# Tuning a minibinder against a terminase

The surface we were covering, on a terminase from Gammaproteobacteria, consisted of β-strands flanked by helices and loops, with hydrophobic patches among charged side chains. Our binder was a 67-residue miniprotein. Every structure and binding effect described here was predicted by computation, not measured.

The target: MKPEHLALLRNKQWRLNNLYWITDKEGRPVRFKMTPEQSEYFDGIHNRNIILKARQLGFTTEVCIIQLDAAIFESAKCALIAHTLPDAKRLFREKIKYAYERLPDEIKAANPASNDSAGELVFSKGGSVTVSVSFRGGTLRYLHVSEFGKICAKQPEKAREIVTGAFEAV

The starting binder: MEIKKPKSLEEFKKELKKYLKKRGKKPDVVFNLSEMEDPKKALEEIIEESQKEPLDSVIFYFSKKKR

Predicted complex (target, then binder):
Amino acid sequence: MKPEHLALLRNKQWRLNNLYWITDKEGRPVRFKMTPEQSEYFDGIHNRNIILKARQLGFTTEVCIIQLDAAIFESAKCALIAHTLPDAKRLFREKIKYAYERLPDEIKAANPASNDSAGELVFSKGGSVTVSVSFRGGTLRYLHVSEFGKICAKQPEKAREIVTGAFEAV
Amino acid sequence: MEIKKPKSLEEFKKELKKYLKKRGKKPDVVFNLSEMEDPKKALEEIIEESQKEPLDSVIFYFSKKKR
């Protein structure tokens, strides 16, 4: 790999803006690039974030891409939780697997998937993204709970379990 | 977008209530809980408020590493 390429690959902001393909509202492939609002979020991200968002701004997509990037380039163990298992698997397939499958072959070859299923990507260097409907054990570096408001409204006991698990594992 | 850094549950509740009272188009709000004494209580407050009045969209995103 060329030296200038290696230097860019060490830069997380560069990777997020250059390596990943997503789909637009019509399902067409587009390159992921952070909008000014997504860049502001990225710059403000910390270890404990609650995001109250108006609809439409693509923060779910951004967080999914951040998790995939961390799993590949930081060897991070990441989890994604949503309101239902079909919803979590849909986000995983449409945001995370879609982007992974379209990464350059050189990057995929450097850290191949040892498990590639409908609910999990595990990489040979130890990073992973795993889908769940509730939190269960283990240590995580990153946790993304999408649709937390919906979980809170419809399944408050599950929401409490997720909160407790998040503070224990992350 | 607005970034809030409450240091106490009382500050968090005040900002959350302010967000819930806004009418029309709301800005996105990010609560950064890294300086909060007991951030678990902020998430518990979200659970309670969601049962009283549904929140449009809430994500939480936690990490182990500090930057």

The binder's second and third strands paired with target backbone, while its second helix lay against target F148, C152 and V163. Each mutant was compared with the reference, the best design up to that point.

## K64->R

With K64->R on the binder, predicted affinity roughly matched the reference. Arginine kept this loop's backbone bonds to target R141 and A169 and added contact with T139 and L140, without evident benefit. We kept lysine.

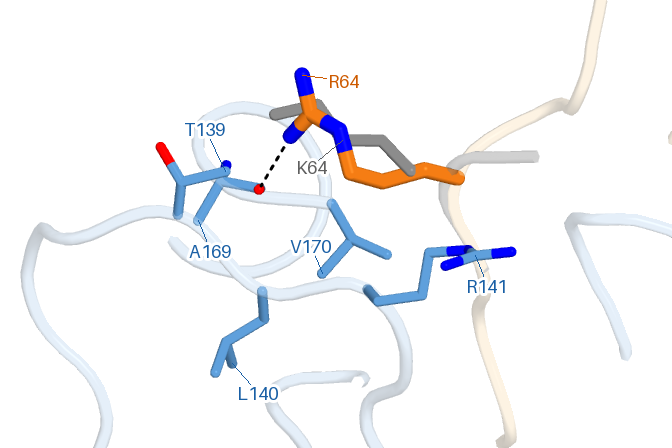
K64->R beside target R141, A169 and V170, with the old side chain gray, the new one orange and the target blue. Throughout, dashed lines are the polar contacts of just the one model drawn; some don't hold up in repeat predictions, and the text doesn't count them.

## F31->D/F62->Y

Binding after F31->D/F62->Y was predicted to be far weaker, and no reliable complex emerged. Binder F31 had rested on target L52, and binder F62 on target A166, F167 and V170. A charge or a hydroxyl could be costly in such greasy surroundings, but we could not separate the two.

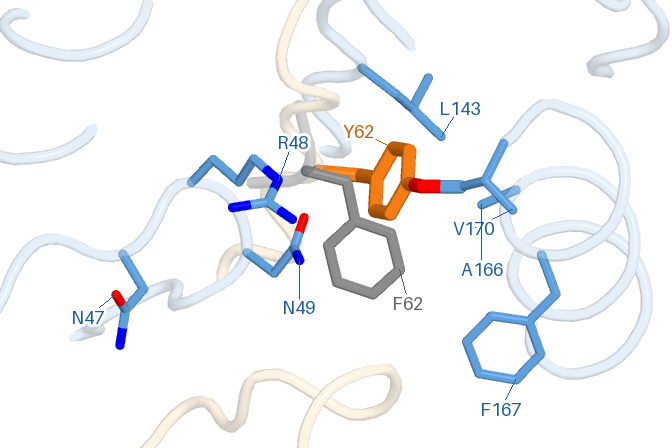
F62->Y near target R48, A166, F167 and V170.

## K65->F/K66->H

Were the binder to carry K65->F/K66->H, its affinity was expected to hold about steady. Position 65 lost its contact with target R141, and position 66 had no lasting partner either way. These tail side chains apparently mattered little, and the reference stayed.

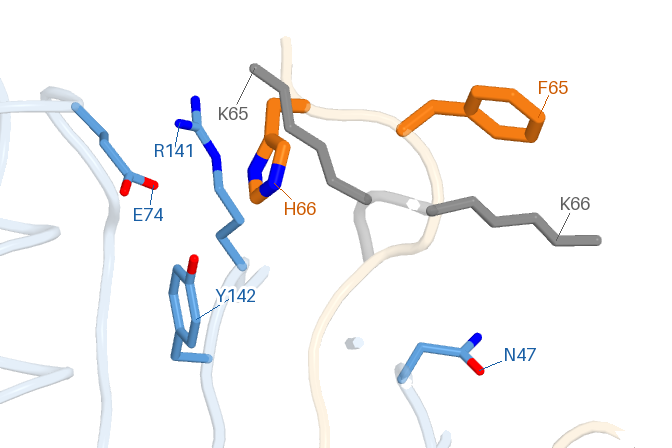
K65->F/K66->H with target N47, R141 and Y142.

## N32->D/S50->D

With N32->D/S50->D, predicted affinity fell far below the reference, and the binder could not be placed with confidence. Binder N32 had hydrogen-bonded to target H46, while S50, in the second helix, had sat against target C152. Either new carboxylate might have been responsible.

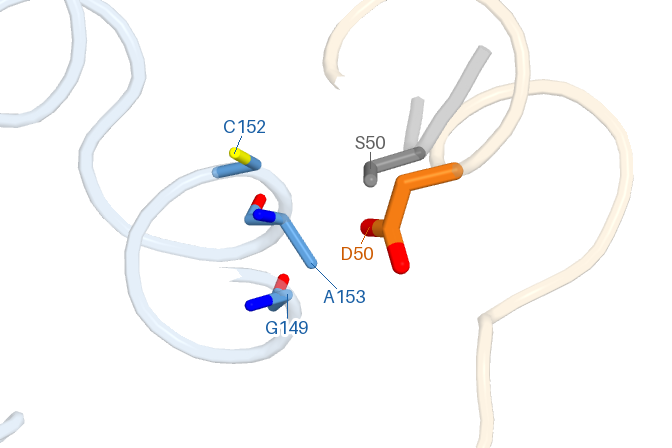
S50->D beside target G149, C152 and A153.

## F12->K

Modelled binding after F12->K was far weaker, again without a dependable structure. This first-helix phenylalanine had touched target I50. Lysine plausibly disturbed that hydrophobic contact, the binder's own core, or both.

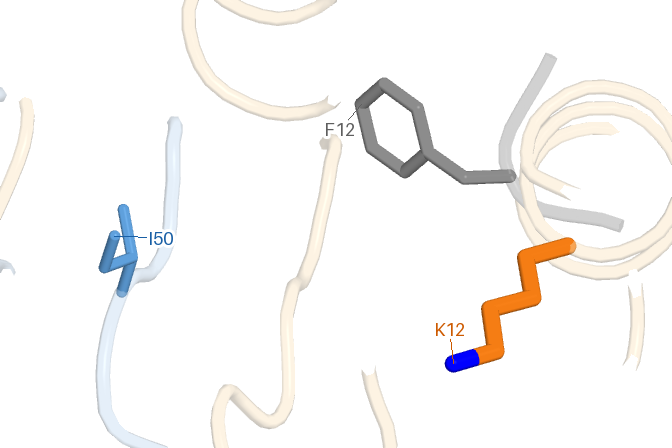
F12->K next to target I50.

## P39->D/F60->H

Were the binder to carry P39->D/F60->H, its affinity was predicted to rise, and this mutant became the reference. In the second helix, position 39 exchanged contact with target F167 for a salt bridge to target R48. In the third strand, F60 had lain among target I50, V145 and F148. Histidine instead faced target V63 and I66, hydrogen-bonded to Y41, and paired its backbone with N49.

Notice that the strand had slipped by one residue, so binder I59 now held the place beside target V145. Binder E44 also gained a salt bridge to target R160. With so much moving, neither substitution could take the credit alone.

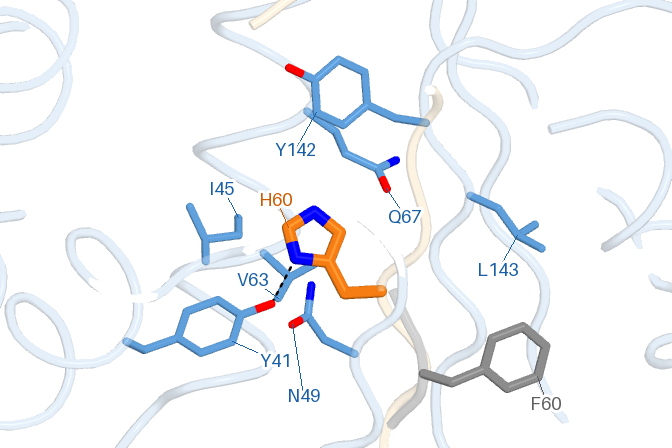
F60->H among target Y41, N49, V63 and Y142.

## V58->P

With V58->P, computed affinity dropped far below the reference. This third-strand valine had packed against target I51 and paired with its backbone, whereas proline touched target E147 instead. Proline has no amide hydrogen to donate, which probably broke the pairing; binder D56 also lost its bond to target K53.

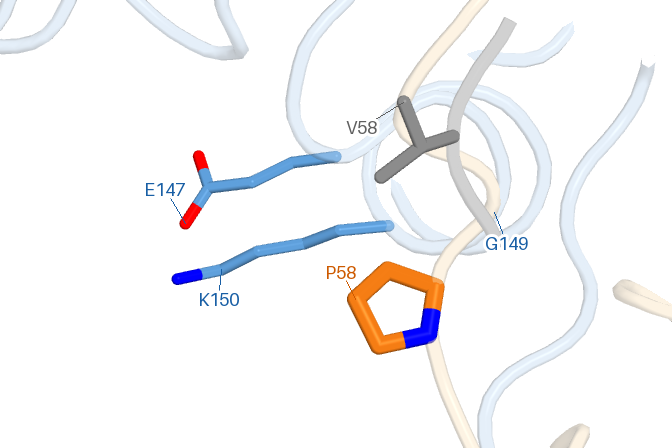
V58->P near target E147, G149 and K150, with the old binder laid onto the new pose.

## E44->F/S50->I

Binding after E44->F/S50->I was predicted to be weaker. On the second helix, phenylalanine lay against target R160 and V163 but gave up the salt bridge, and isoleucine touched target G149 as well as C152. The lost charge pair or crowding at position 50 may have outweighed the added hydrophobic contact.

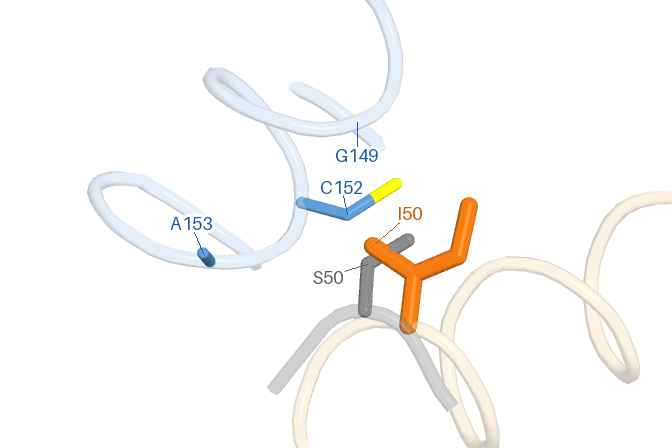
S50->I against target G149, C152 and A153.

## I59->N

Were the binder to carry I59->N, its affinity was expected to fall steeply, and the model found no convincing placement. This third-strand isoleucine had nestled among target I50, V145, F148 and F167. Such a pocket would likely leave a polar amide short of partners.

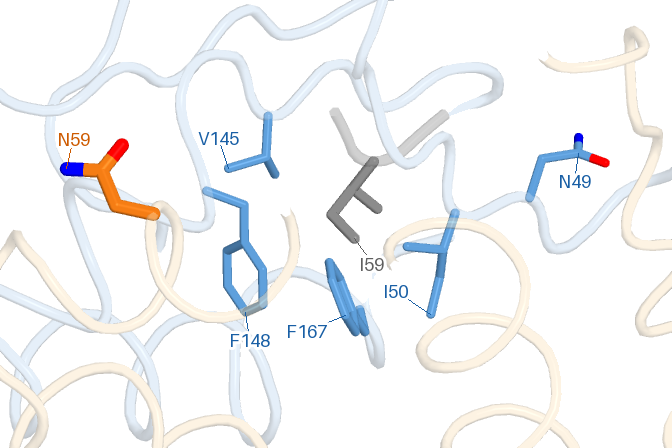
I59->N among target I50, V145, F148 and F167, with the mutant laid onto the earlier design's pose.

## N32->D

With N32->D alone, predicted affinity rose above the reference, and we carried it forward. At the end of the second strand, asparagine had touched target H46 and hydrogen-bonded to N49. Aspartate bonded to both the side chain and backbone of H46, apparently a better fit to that loop. This cast suspicion on S50->D in the earlier pair, although the background had since changed.

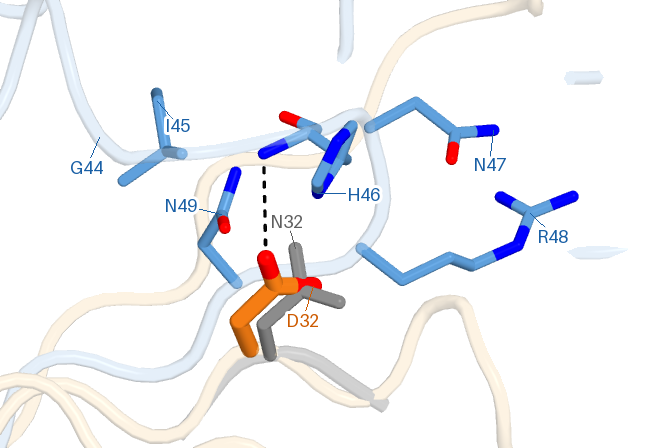
N32->D beside target H46, N47 and N49.

## D28->F/Q51->S

Modelled binding after D28->F/Q51->S was weaker. Binder D28, in a loop, had hydrogen-bonded to the backbone of target A54 and R55. Phenylalanine still lay against target K53, L57 and F59 but could not make those bonds. Serine, in the second helix, lost glutamine's contact with target P156. Either loss could have mattered.

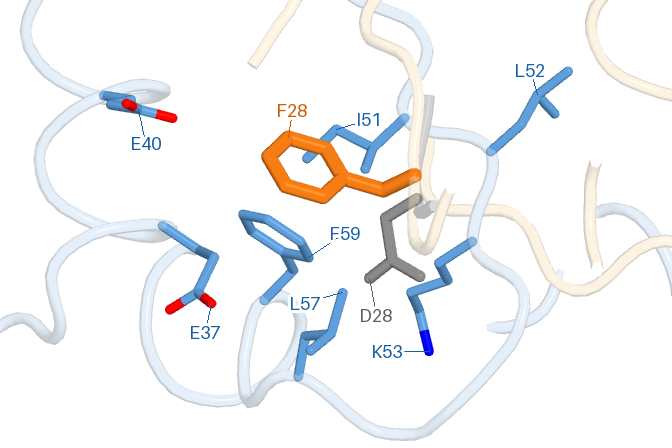
D28->F near target E37, K53, L57 and F59.

## S57->N

Were the binder to carry S57->N, its affinity was predicted to fall. Asparagine kept the third strand's bonds to target E147, F148 and G149, and added packing against L52 and F148. Binder S63 lost a contact with target R141, but the contacts did not clearly explain the decline.

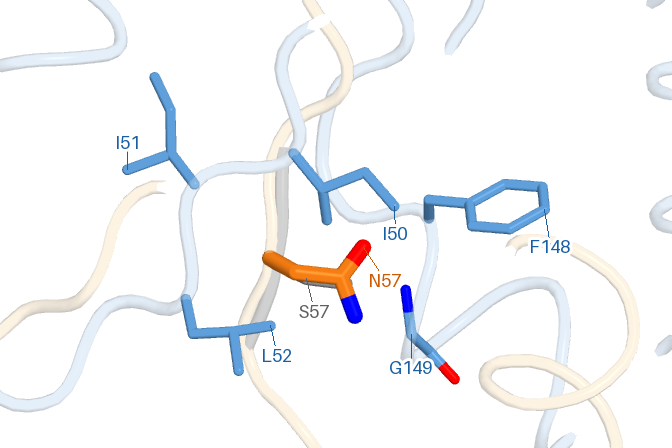
S57->N beside target L52, F148 and G149.

## H60->I

With H60->I, computed affinity was far below the reference. Isoleucine left target Y41 and N49 for V145 and F148, where the original phenylalanine had been, and binder S57 paired with target K53 again. The hydrophobic side chain seemed to have pulled the strand back toward its old alignment.

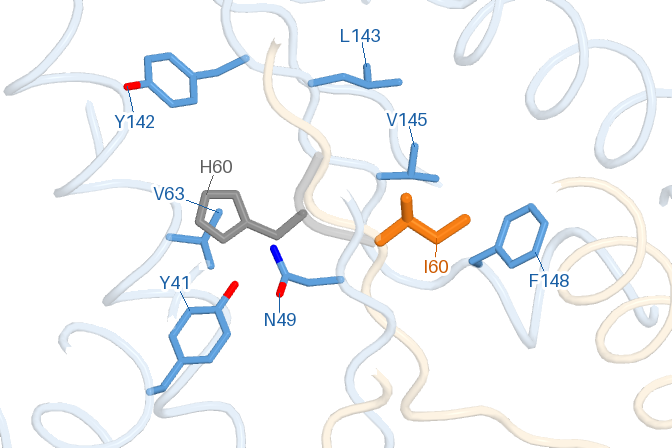
H60->I with target Y41, N49, V145 and F148.

## D32->E

Binding after D32->E was predicted to be far weaker. The binder shifted on the target, and glutamate left H46 for a salt bridge with target K53 and hydrogen bonds to T60, H144 and S146. The H46 loop probably suited the shorter side chain, and the new bonds did not compensate.

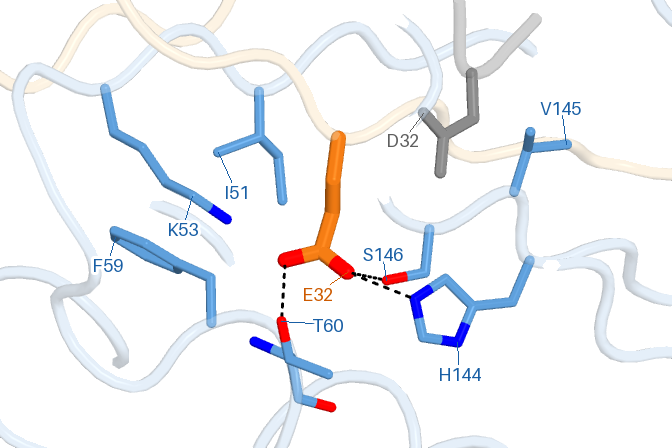
D32->E near target K53, T60, H144 and S146, with the old binder laid onto the new pose.

## Y61->Q

Were the binder to carry Y61->Q, its affinity was expected to fall sharply. This third-strand tyrosine had lain against target R48 and N49. Glutamine kept the R48 contact and the backbone bond to target L143, but traded N49 for F167 and V170. Binder M1, I3 and D28 also lost contacts, suggesting a wider loosening.

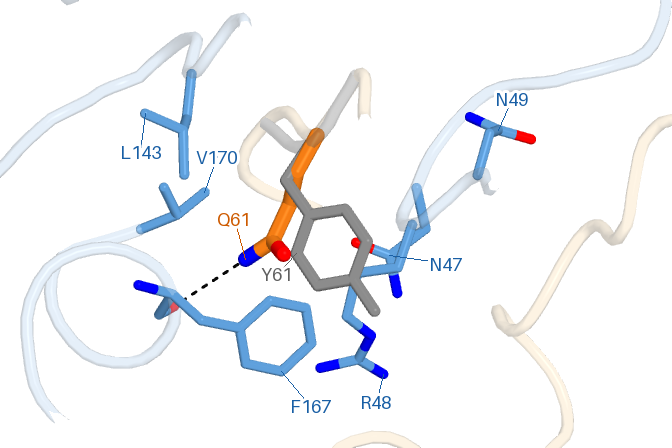
Y61->Q among target R48, N49, F167 and V170.

## Y61->L

With Y61->L, predicted affinity also decreased, though less severely. Leucine likewise left target N49, settling against R48, L143, A166, F167 and V170. A hydrophobic side chain seemed to suit those neighbors better than glutamine had, yet neither replaced the aromatic ring.

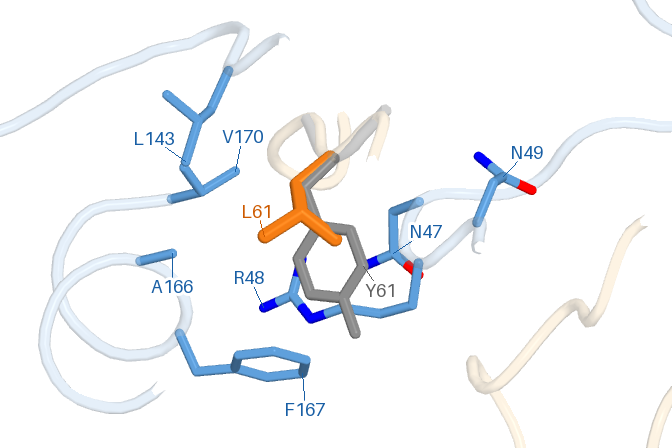
Y61->L among target R48, L143, F167 and V170.

## M1->N/R67->I

Modelled binding after M1->N/R67->I was far weaker. The binder's first residue had covered target E40, Y41 and F59, whereas asparagine reached only E37. Position 67 had no persistent partner before or after, so losing methionine was the likelier cause, though it was not tested alone.

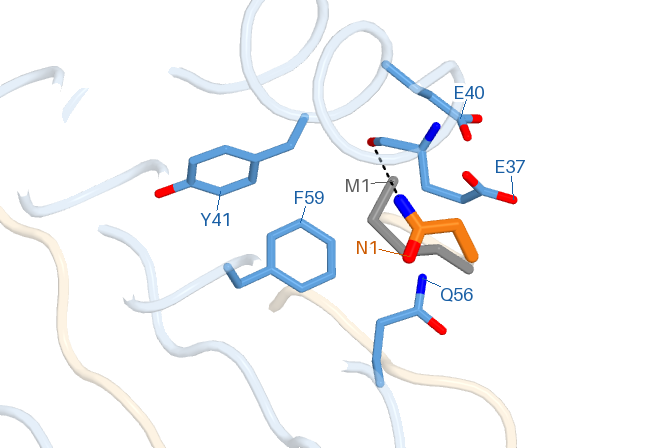
M1->N near target E37, E40, Y41 and F59.

## H60->Y

Were the binder to carry H60->Y, its affinity was predicted to fall steeply. Tyrosine kept the pairing with target N49 and the contact with V63, but exchanged Y41 and I66 for I45 and Y142. Preserving the strand's alignment was apparently not enough: like isoleucine, tyrosine lacked histidine's hydrogen bond to target Y41.

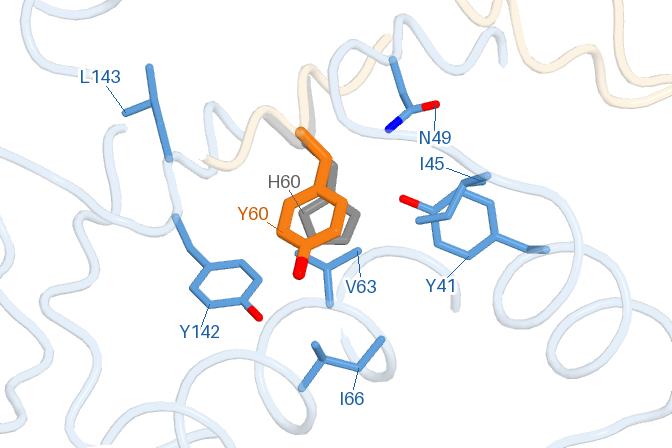
H60->Y among target Y41, I45, V63 and Y142.

## The resulting design and what this target wanted

The best design carried N32->D/P39->D/F60->H. Its modelled interface was confident, and it was predicted to bind far better than the starting binder.

Its sequence: MEIKKPKSLEEFKKELKKYLKKRGKKPDVVFDLSEMEDDKKALEEIIEESQKEPLDSVIHYFSKKKR

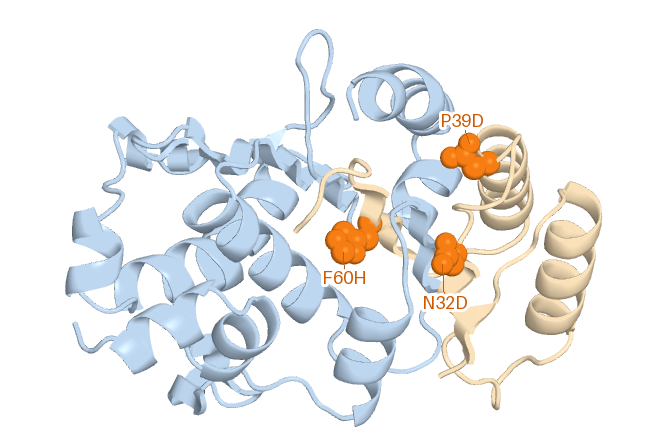
The whole final complex, target pale blue and binder pale orange, with side chains that differ from the start as orange spheres.

So what did the predictions favor? Above all, they favored an unbroken third strand, paired with the target on both sides. That meant valine at binder position 58 against target I51, hydrophobic isoleucine at 59 against target V145 and F148, histidine at 60 bonding to target Y41, and tyrosine at 61 over target R48 and N49. Nearby, they preferred small serine at 57, short aspartate at 32 beside target H46, and phenylalanine over lysine at 12.

From paired substitutions, and so less certainly, they favored binder D39 opposite target R48, D28 beside the target's A54 and R55 backbone, hydrophobic M1 and F31, and a small neutral residue at 50. The changes tried at binder positions 64 to 66 made little difference.

The predictions argued against proline in the paired strand, polar groups in hydrophobic sites, and trading well-placed hydrogen bonds for bulk. On this surface, extra contact alone was a poor guide to predicted affinity.